Target, a MerR family transcriptional regulator from Cyanophyceae (possibly just one domain of it): MPKLLQIGELAKQAGLSIRTLRYYDEIGLLMPSHRTEAEYRLYSEADIARLQQILSLPQLGFALKEIRQCLENPDFSLGNVINLHLARLQEQMAV

Starting design, a 78-residue minibinder: PSSNFTKLLKIIKLFQEYNKAFKEKKKLKKKLKEAEEEDEEKKEEIKEKMKTIIKKIRKILIKILEIKLEIEEQENKQ

Folding the sequences together gives this model.
Amino acid sequence: MPKLLQIGELAKQAGLSIRTLRYYDEIGLLMPSHRTEAEYRLYSEADIARLQQILSLPQLGFALKEIRQCLENPDFSLGNVINLHLARLQEQMAV
Amino acid sequence: PSSNFTKLLKIIKLFQEYNKAFKEKKKLKKKLKEAEEEDEEKKEEIKEKMKTIIKKIRKILIKILEIKLEIEEQENKQ
């Protein structure tokens, strides 16, 4: 059985408020893959990978609108974006 | 394979460290801009702190890339 996290545990481990995770669900940015019979939100490993991207992209210069488009693009590569930023940081060290 | 949860959460925590370091970099950049033009000693101190924080940010980003590659390699072996 794949490991699933309830919203409270995910919020705690990700350093987020439960309100933030509920908001992501409400706007369709990050919807839990499963729910209990009592309708509690359950997050899968794939959901956590998507959350990781949602949290990183603003720090890499993306607006919320752009984040949704990036996550829906199968050609998107977070690794490529990070490598671009590493190159820019190297240039800043030369100044 | 069950360790991918741990790796993904570690990446999230590393981005939290990245965010904190990036905010410090922004503070140093603001201090450099606000420093008096004639105070070269203070400007050099800030520039050295900037170099240190940039090195820290690069190390964090490289670690994130290493972990992402580990996850991708595990998924490809499935």
């Amino acid at each position: 059985m794949p490991k699933l996290l309830q919203i409270g545990e995910l919020a705690k481990q990700a350093g987020l408020s439960i309100r933030t995770l509920r908001y992501y669900d409400e706007i369709g940015l990050l919807m839990p893959s499963h729910r209990t019979e009592a309708e509690y939100r359950l997050y899968s490993e794939a959901d956590i990978a998507r959350l990781q991207q949602i949290l990183s992209l603003p720090q890499l210069g993306f607006a919320l609108k752009e984040i949704r488009q990036c996550l829906e693009n199968p050609d998107f590569s977070l690794g490529n974006v990070i490598n671009l930023h590493l190159a820019r940081l190297q240039e800043q060290m030369a100044v | 394979p069950s360790s991918n949860f741990t790796k993904l959460l570690k990446i999230i925590k590393l981005f939290q460290e990245y965010n904190k370091a990036f905010k410090e970099k922004k503070k140093l950049k603001k201090k450099l801009k606000e420093a008096e033009e004639e105070d070269e000693e203070k400007k050099e101190e800030i520039k050295e702190k900037m170099k240190t924080i940039i090195k820290k940010i690069r190390k964090i980003l490289i670690k994130i890339l290493e972990i992402k590659l580990e996850i991708e390699e595990q998924e490809n072996k499935q």

The site is mostly helical. The binder's first helix runs from the target's Lys3, Leu5, Glu45 and Ile48, past Gln52 and Ser56, to Gln59. Its second helix lies along a largely nonpolar stretch of the target that includes Leu78, Ile82, Leu86, Leu89 and Met93. All the structures and effects below come from a structural model, so they are plausible predictions that nobody has measured.

The first step puts glutamine in place of Asn4, alanine in place of Lys55 and tyrosine in place of Leu65, and the variant is much less likely to bind, by the model. Originally, Asn4 grazes the target's Glu45, Lys55 rests on Met93, and Leu65 sits against Gly79 and Ile82. The variant has no reliable pose, so its contacts can't be read. A tyrosine ring may be too bulky so close to the target's helix, but any of the replacements could be responsible. The starting sequence remains the working design.

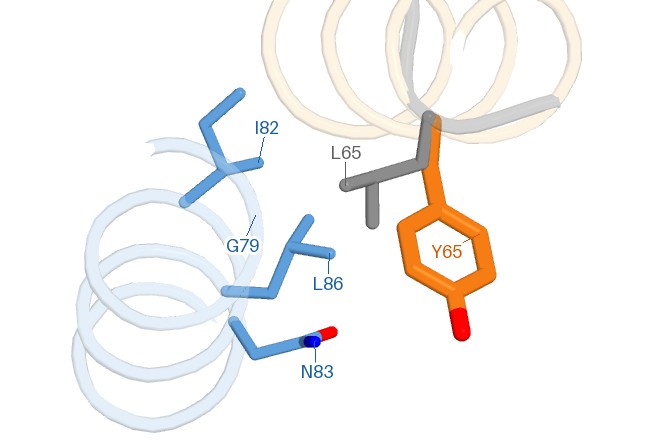
Tyrosine in place of Leu65, overlaid on the earlier pose near Gly79, Ile82, Asn83 and Leu86, with the old side chain gray, the new one orange and target residues blue. Throughout, dashed lines are the polar contacts of just the one model drawn; only those that persist from model to model count as bonds in the text.

With glycine in place of Asn19, the binder is predicted to bind more tightly. Asn19 leans on the target's Gln59, which glycine hardly reaches. Elsewhere, the binder's Phe15 picks up Leu78 and its Asn4 forms a hydrogen bond to Glu45, while Phe5 loses its backbone hydrogen bond to Glu45 and Ile12 leaves Ala14. Glycine usually costs a helix some stability, so the benefit may come from a small shift in how the helix sits. Gly19 is carried forward.

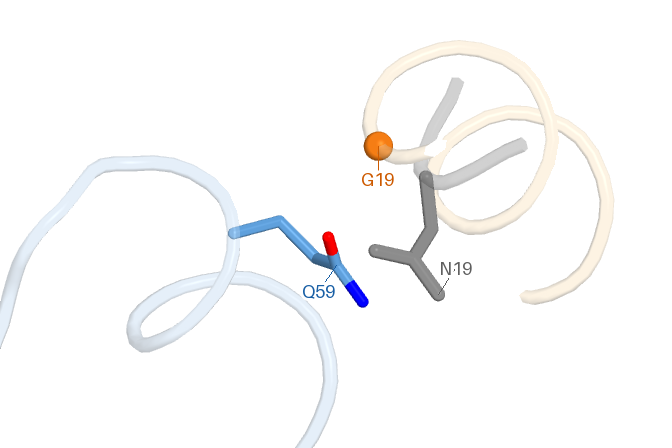
Glycine in place of Asn19, beside the target's Gln59.

Next comes alanine in place of Phe15, and the modelled interaction gets weaker. The phenyl ring reaches the target's Ser56, Gln59, Leu60, Leu78 and Ile82, spanning the region met by both binder helices. Alanine keeps only Ser56. The binder's Ile64 gains a contact with Ile82, but that apparently can't make up for the lost nonpolar packing. Phe15 stays.

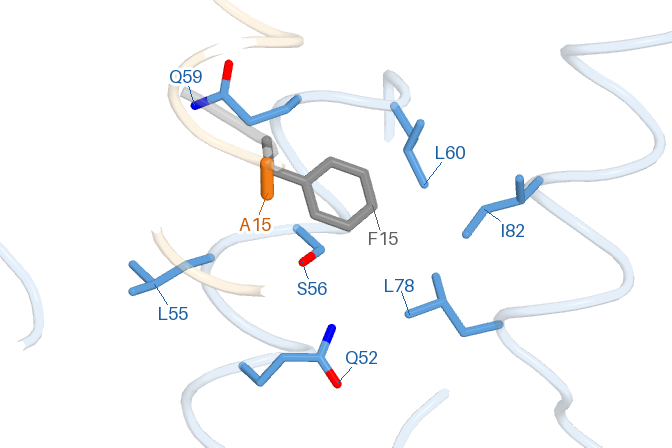
Alanine in place of Phe15, among the target's Gln52, Leu55, Ser56, Gln59, Leu60, Leu78 and Ile82.

Tryptophan in place of Phe15 leaves predicted binding about the same. The indole keeps the target's Ser56 and Ile82, trades Gln59, Leu60 and Leu78 for Gln52, Leu55 and His85, and makes a hydrogen bond to Gln52. Around it, the binder's Leu8, Leu9 and Ile12 gain contacts, while Tyr18 and Arg58 lose some and Asn4 loses its hydrogen bond. The larger ring seems to fit through an even exchange, and the working design keeps phenylalanine.

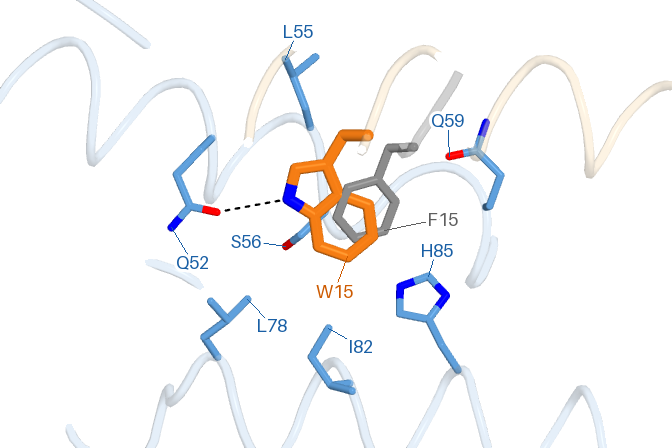
Tryptophan in place of Phe15, with the target's Gln52, Leu55, Ser56, Gln59, Leu78, Ile82 and His85.

Arginine in place of Thr6, together with methionine in place of Arg58, is predicted to stabilize the complex. Position 6 has no lasting contact with the target in either form. Met58 keeps the arginine's packing against the target's Leu86 and Leu89 and adds Gln90, and the binder's Lys51 now meets Met93. A flexible, uncharged side chain plausibly suits those leucines better than a charged one, though this step can't separate the two replacements. Both join the working design.

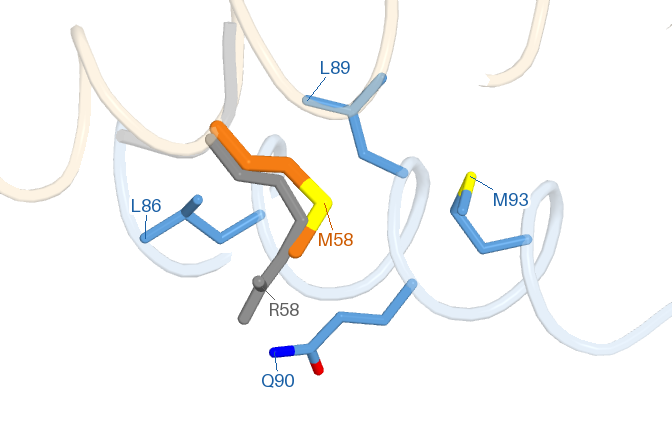
Methionine in place of Arg58, near the target's Leu86, Leu89, Gln90 and Met93.

Given glutamine in place of Leu9, the design is predicted to bind more weakly. Both side chains lie against the target's Gln13, so the contacts don't explain the difference. Leucine may cover the nonpolar part of that glutamine better, or give the binder's helix more support. It is retained.

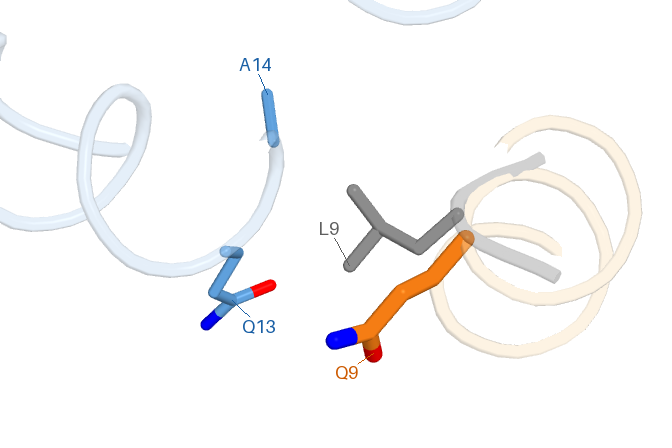
Glutamine in place of Leu9, beside the target's Gln13 and Ala14.

Serine in place of Pro1 and alanine in place of Lys31 make no real difference to the modelled interaction. Pro1 touches the target's Lys3 and serine lets go of it, while position 31 stays out of regular contact either way. The contact at the binder's tip appears dispensable. Neither replacement is kept.

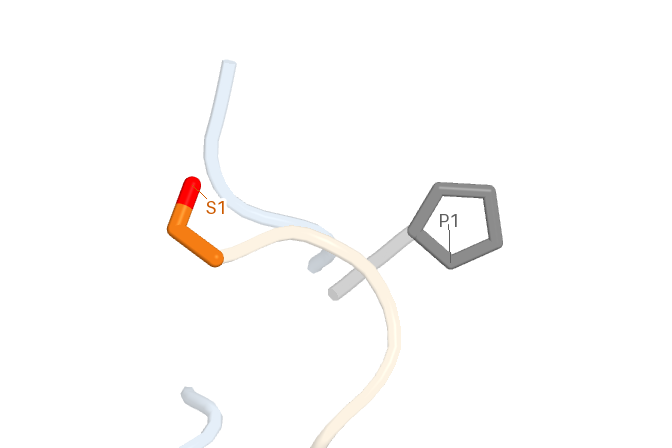
Serine in place of Pro1, with the old binder overlaid on the new pose and no target residue close enough to draw.

The following step has tryptophan in place of Phe5 and tryptophan in place of Leu65, and the modelled interaction gets much weaker. Phe5 nestles among the target's Lys3, Leu5, Glu45 and Ile48, whereas Trp5 holds only Leu5. Trp65 keeps Ile82 but loses Gly79, and the binder's Phe15 also comes away from Ile82. Bigger side chains make less contact here, which suggests that one or both don't fit. The pair is dropped.

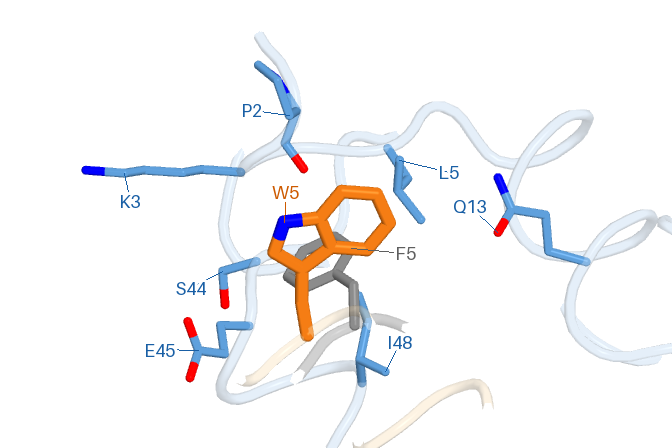
Tryptophan in place of Phe5, shown with the target's Pro2, Lys3, Leu5, Gln13, Ser44, Glu45 and Ile48.

Predicted binding is essentially unchanged by glutamate in place of Ser2. The serine only brushes the target's Glu45, and glutamate makes no persistent contact. Like charges could repel, but a residue in this terminal loop can probably just point away. The working design stays as it is.

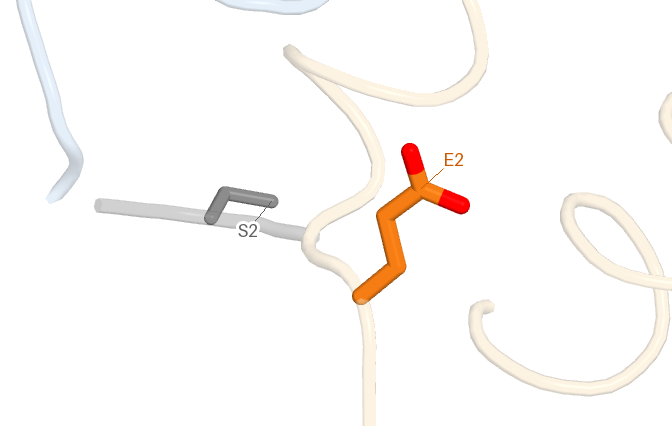
Glutamate in place of Ser2, with the old binder overlaid on the new pose and no target residue near enough to show.

A variant with tyrosine in place of Phe5, threonine in place of Ile54 and isoleucine in place of Lys55 is far less likely to bind, by the model. No dependable pose emerges, so only the old contacts are known: Phe5 in its niche by the target's Ile48, Ile54 on Leu89 and Met93, and Lys55 on Met93. An added hydroxyl could crowd the niche, and threonine offers less nonpolar surface than isoleucine, but the blame can't be assigned. None of these is carried forward.

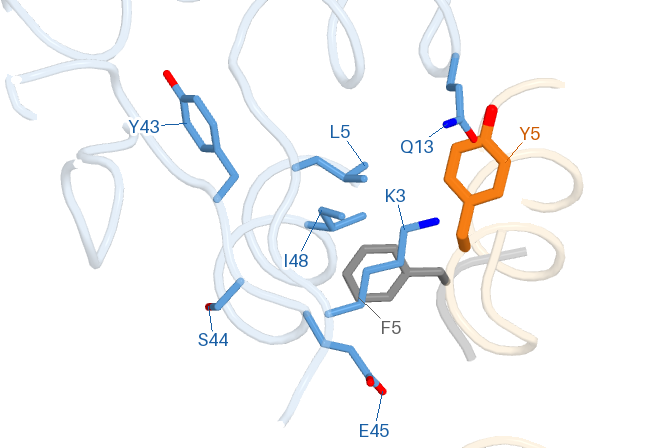
Tyrosine in place of Phe5, overlaid on the earlier pose among the target's Lys3, Leu5, Gln13, Tyr43, Ser44, Glu45 and Ile48.

Leucine in place of Phe15 is predicted to destabilize the complex severely. It touches the target's Leu55 and Ser56 but gives up Leu60, Leu78 and Ile82. The binder's Tyr18 also slips off Leu60, and new hydrogen bonds from the Phe5 backbone to Glu45 and from Tyr18 to the Gln59 backbone don't compensate. Being hydrophobic is evidently not enough: the side chains that work here are both aromatic and both reach Ile82. Why leucine costs more than alanine did isn't clear from the contacts. Phe15 remains.

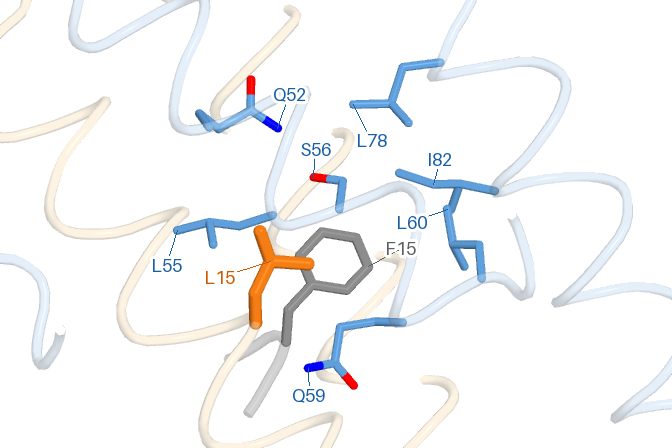
Leucine in place of Phe15, among the target's Gln52, Leu55, Ser56, Gln59, Leu60, Leu78 and Ile82.

Combining tryptophan in place of Phe15, serine in place of Ile54 and methionine in place of Lys55 gives a design predicted to bind more weakly. Trp15 again makes a hydrogen bond to the target's Gln52 and meets Leu55 and His85, but this time misses Ile82 as well as Leu60 and Leu78. Ser54 still touches Leu89 and Met93 with a smaller, polar side chain, while Met55 and the binder's Lys51 both lose Met93. Tryptophan alone was neutral in an earlier design, so a looser hold around Met93 is a reasonable but unproven suspect. The variant is set aside.

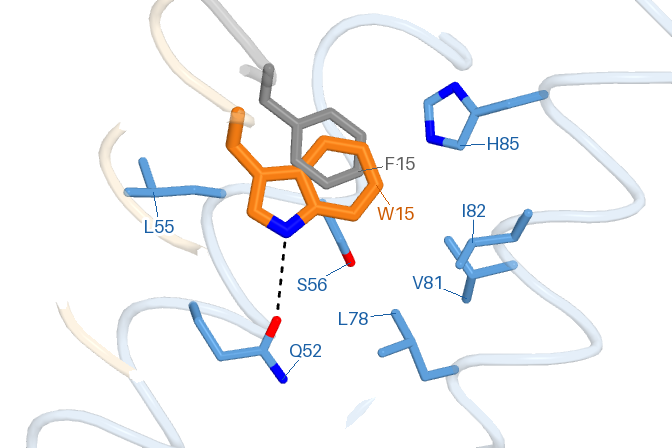
Tryptophan in place of Phe15, with the target's Gln52, Leu55, Ser56, Leu78, Val81, Ile82 and His85.

With arginine in place of Asn4 and histidine in place of Tyr18, the modelled interaction becomes far weaker. Arg4 turns a hydrogen bond with the target's Glu45 into a salt bridge. His18 keeps Gln59, loses Leu60 and forms a hydrogen bond to His85, which the binder's Phe22 and Leu61 now touch too. These gains look attractive, but exposed polar pairs compete with water and may be worth less than tyrosine's cover of Leu60. Neither replacement is tested alone, and neither is adopted.

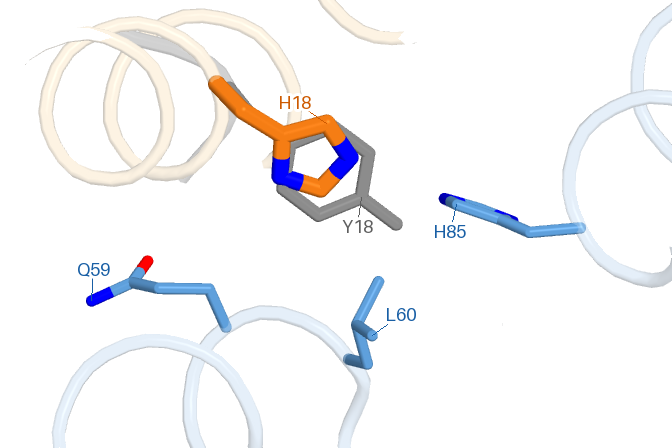
Histidine in place of Tyr18, near the target's Gln59, Leu60 and His85.

Isoleucine in place of Phe5, methionine in place of Ile11 and aspartate in place of Gly19 together yield a binder predicted to bind more tightly. Ile5 keeps the target's Lys3, Glu45 and Ile48 and releases Leu5, so this niche doesn't require a ring. Met11 lies on Gln52 as isoleucine did, Asp19 restores packing against Gln59, and the binder's Lys68 gains Gly79. Methionine and aspartate generally suit a helix better than the residues they replace, which may help, but the credit is shared. This becomes the working design.

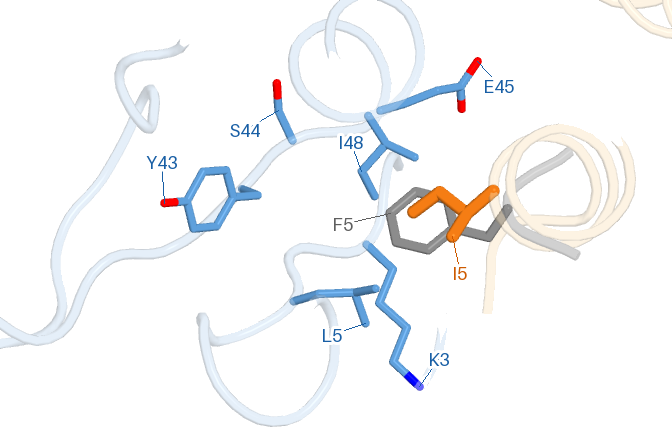
Isoleucine in place of Phe5, among the target's Lys3, Leu5, Tyr43, Ser44, Glu45 and Ile48.

The complex is predicted to be about as stable with serine in place of Pro1 and arginine in place of Lys29. Where proline just skims the target's Lys3, Ser1 makes a backbone hydrogen bond to Glu45. Arg29 reaches Gln92 with another, where lysine had no regular partner. Both bonds lie at the rim, where water probably serves about as well, and the replacements aren't kept.

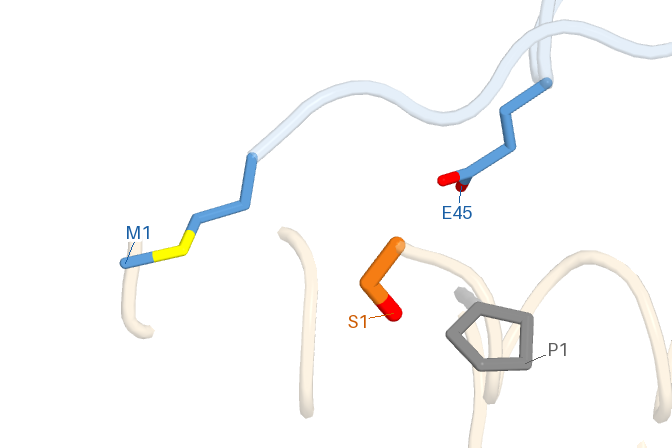
Serine in place of Pro1, with the old binder overlaid on the new pose, near the target's Met1 and Glu45.

Tyrosine in place of Lys68 leaves the modelled interaction about where it was. The ring lies on the target's Leu78 and Gly79 just as the lysine does, while the binder's Phe15 loses Ile82. Lysine's hydrocarbon stem seems to supply enough packing at this edge, and it stays.

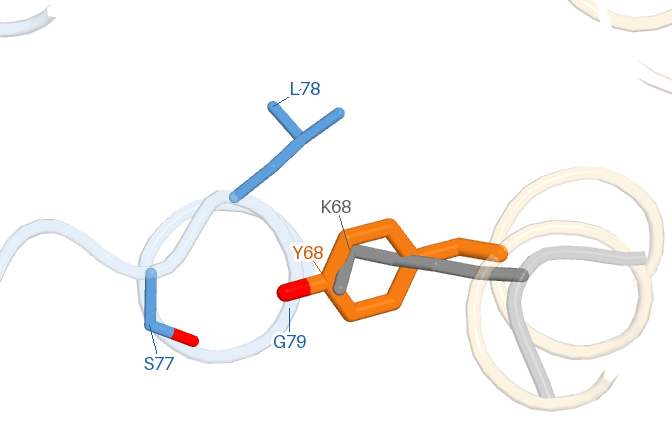
Tyrosine in place of Lys68, beside the target's Ser77, Leu78 and Gly79.

The best design overall differs from the start by Ile5, Arg6, Met11, Asp19 and Met58. It is predicted to bind much more tightly, with a confidently modelled interface: PSSNIRKLLKMIKLFQEYDKAFKEKKKLKKKLKEAEEEDEEKKEEIKEKMKTIIKKIMKILIKILEIKLEIEEQENKQ

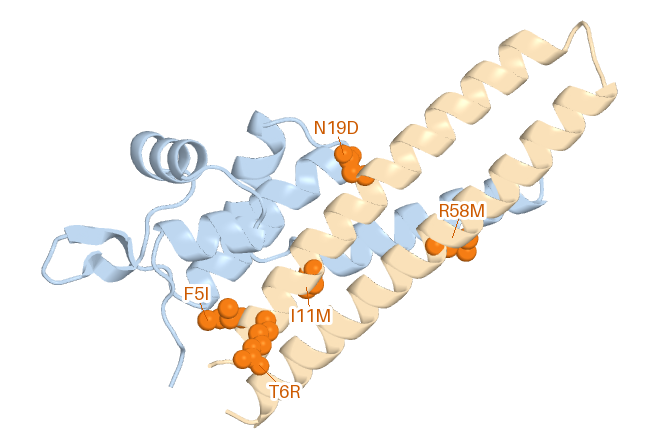
The whole final complex, with the target pale blue, the binder pale orange and the side chains that differ from the start as orange spheres.

For this target, the predictions favor an aromatic ring at binder position 15, reaching the target's Leu60, Leu78 and Ile82. Phenylalanine does this and tryptophan can pass with different contacts, but alanine and leucine should be avoided. Along the same helix, the favored design has isoleucine at 5 against the target's Ile48, leucine rather than glutamine at 9, methionine at 11 and isoleucine at 12 by Gln52, and tyrosine at 18 over Gln59 and Leu60. Position 19 accepts glycine or aspartate.

On the second helix, the model favors medium-sized nonpolar side chains, namely Ile54, Ile57, Met58, Leu61, Ile62 and Leu65, against the target's stripe from Ile82 to Met93. Be wary of tyrosine or tryptophan at 5 and 65 and of small polar residues at 54, although that evidence comes only from combined replacements. The binder's Glu75 lies near the target's Glu45, a possible repulsion that is untested. Extra polar bonds at the rim bring no predicted gain in these designs, so keep the nonpolar packing intact first.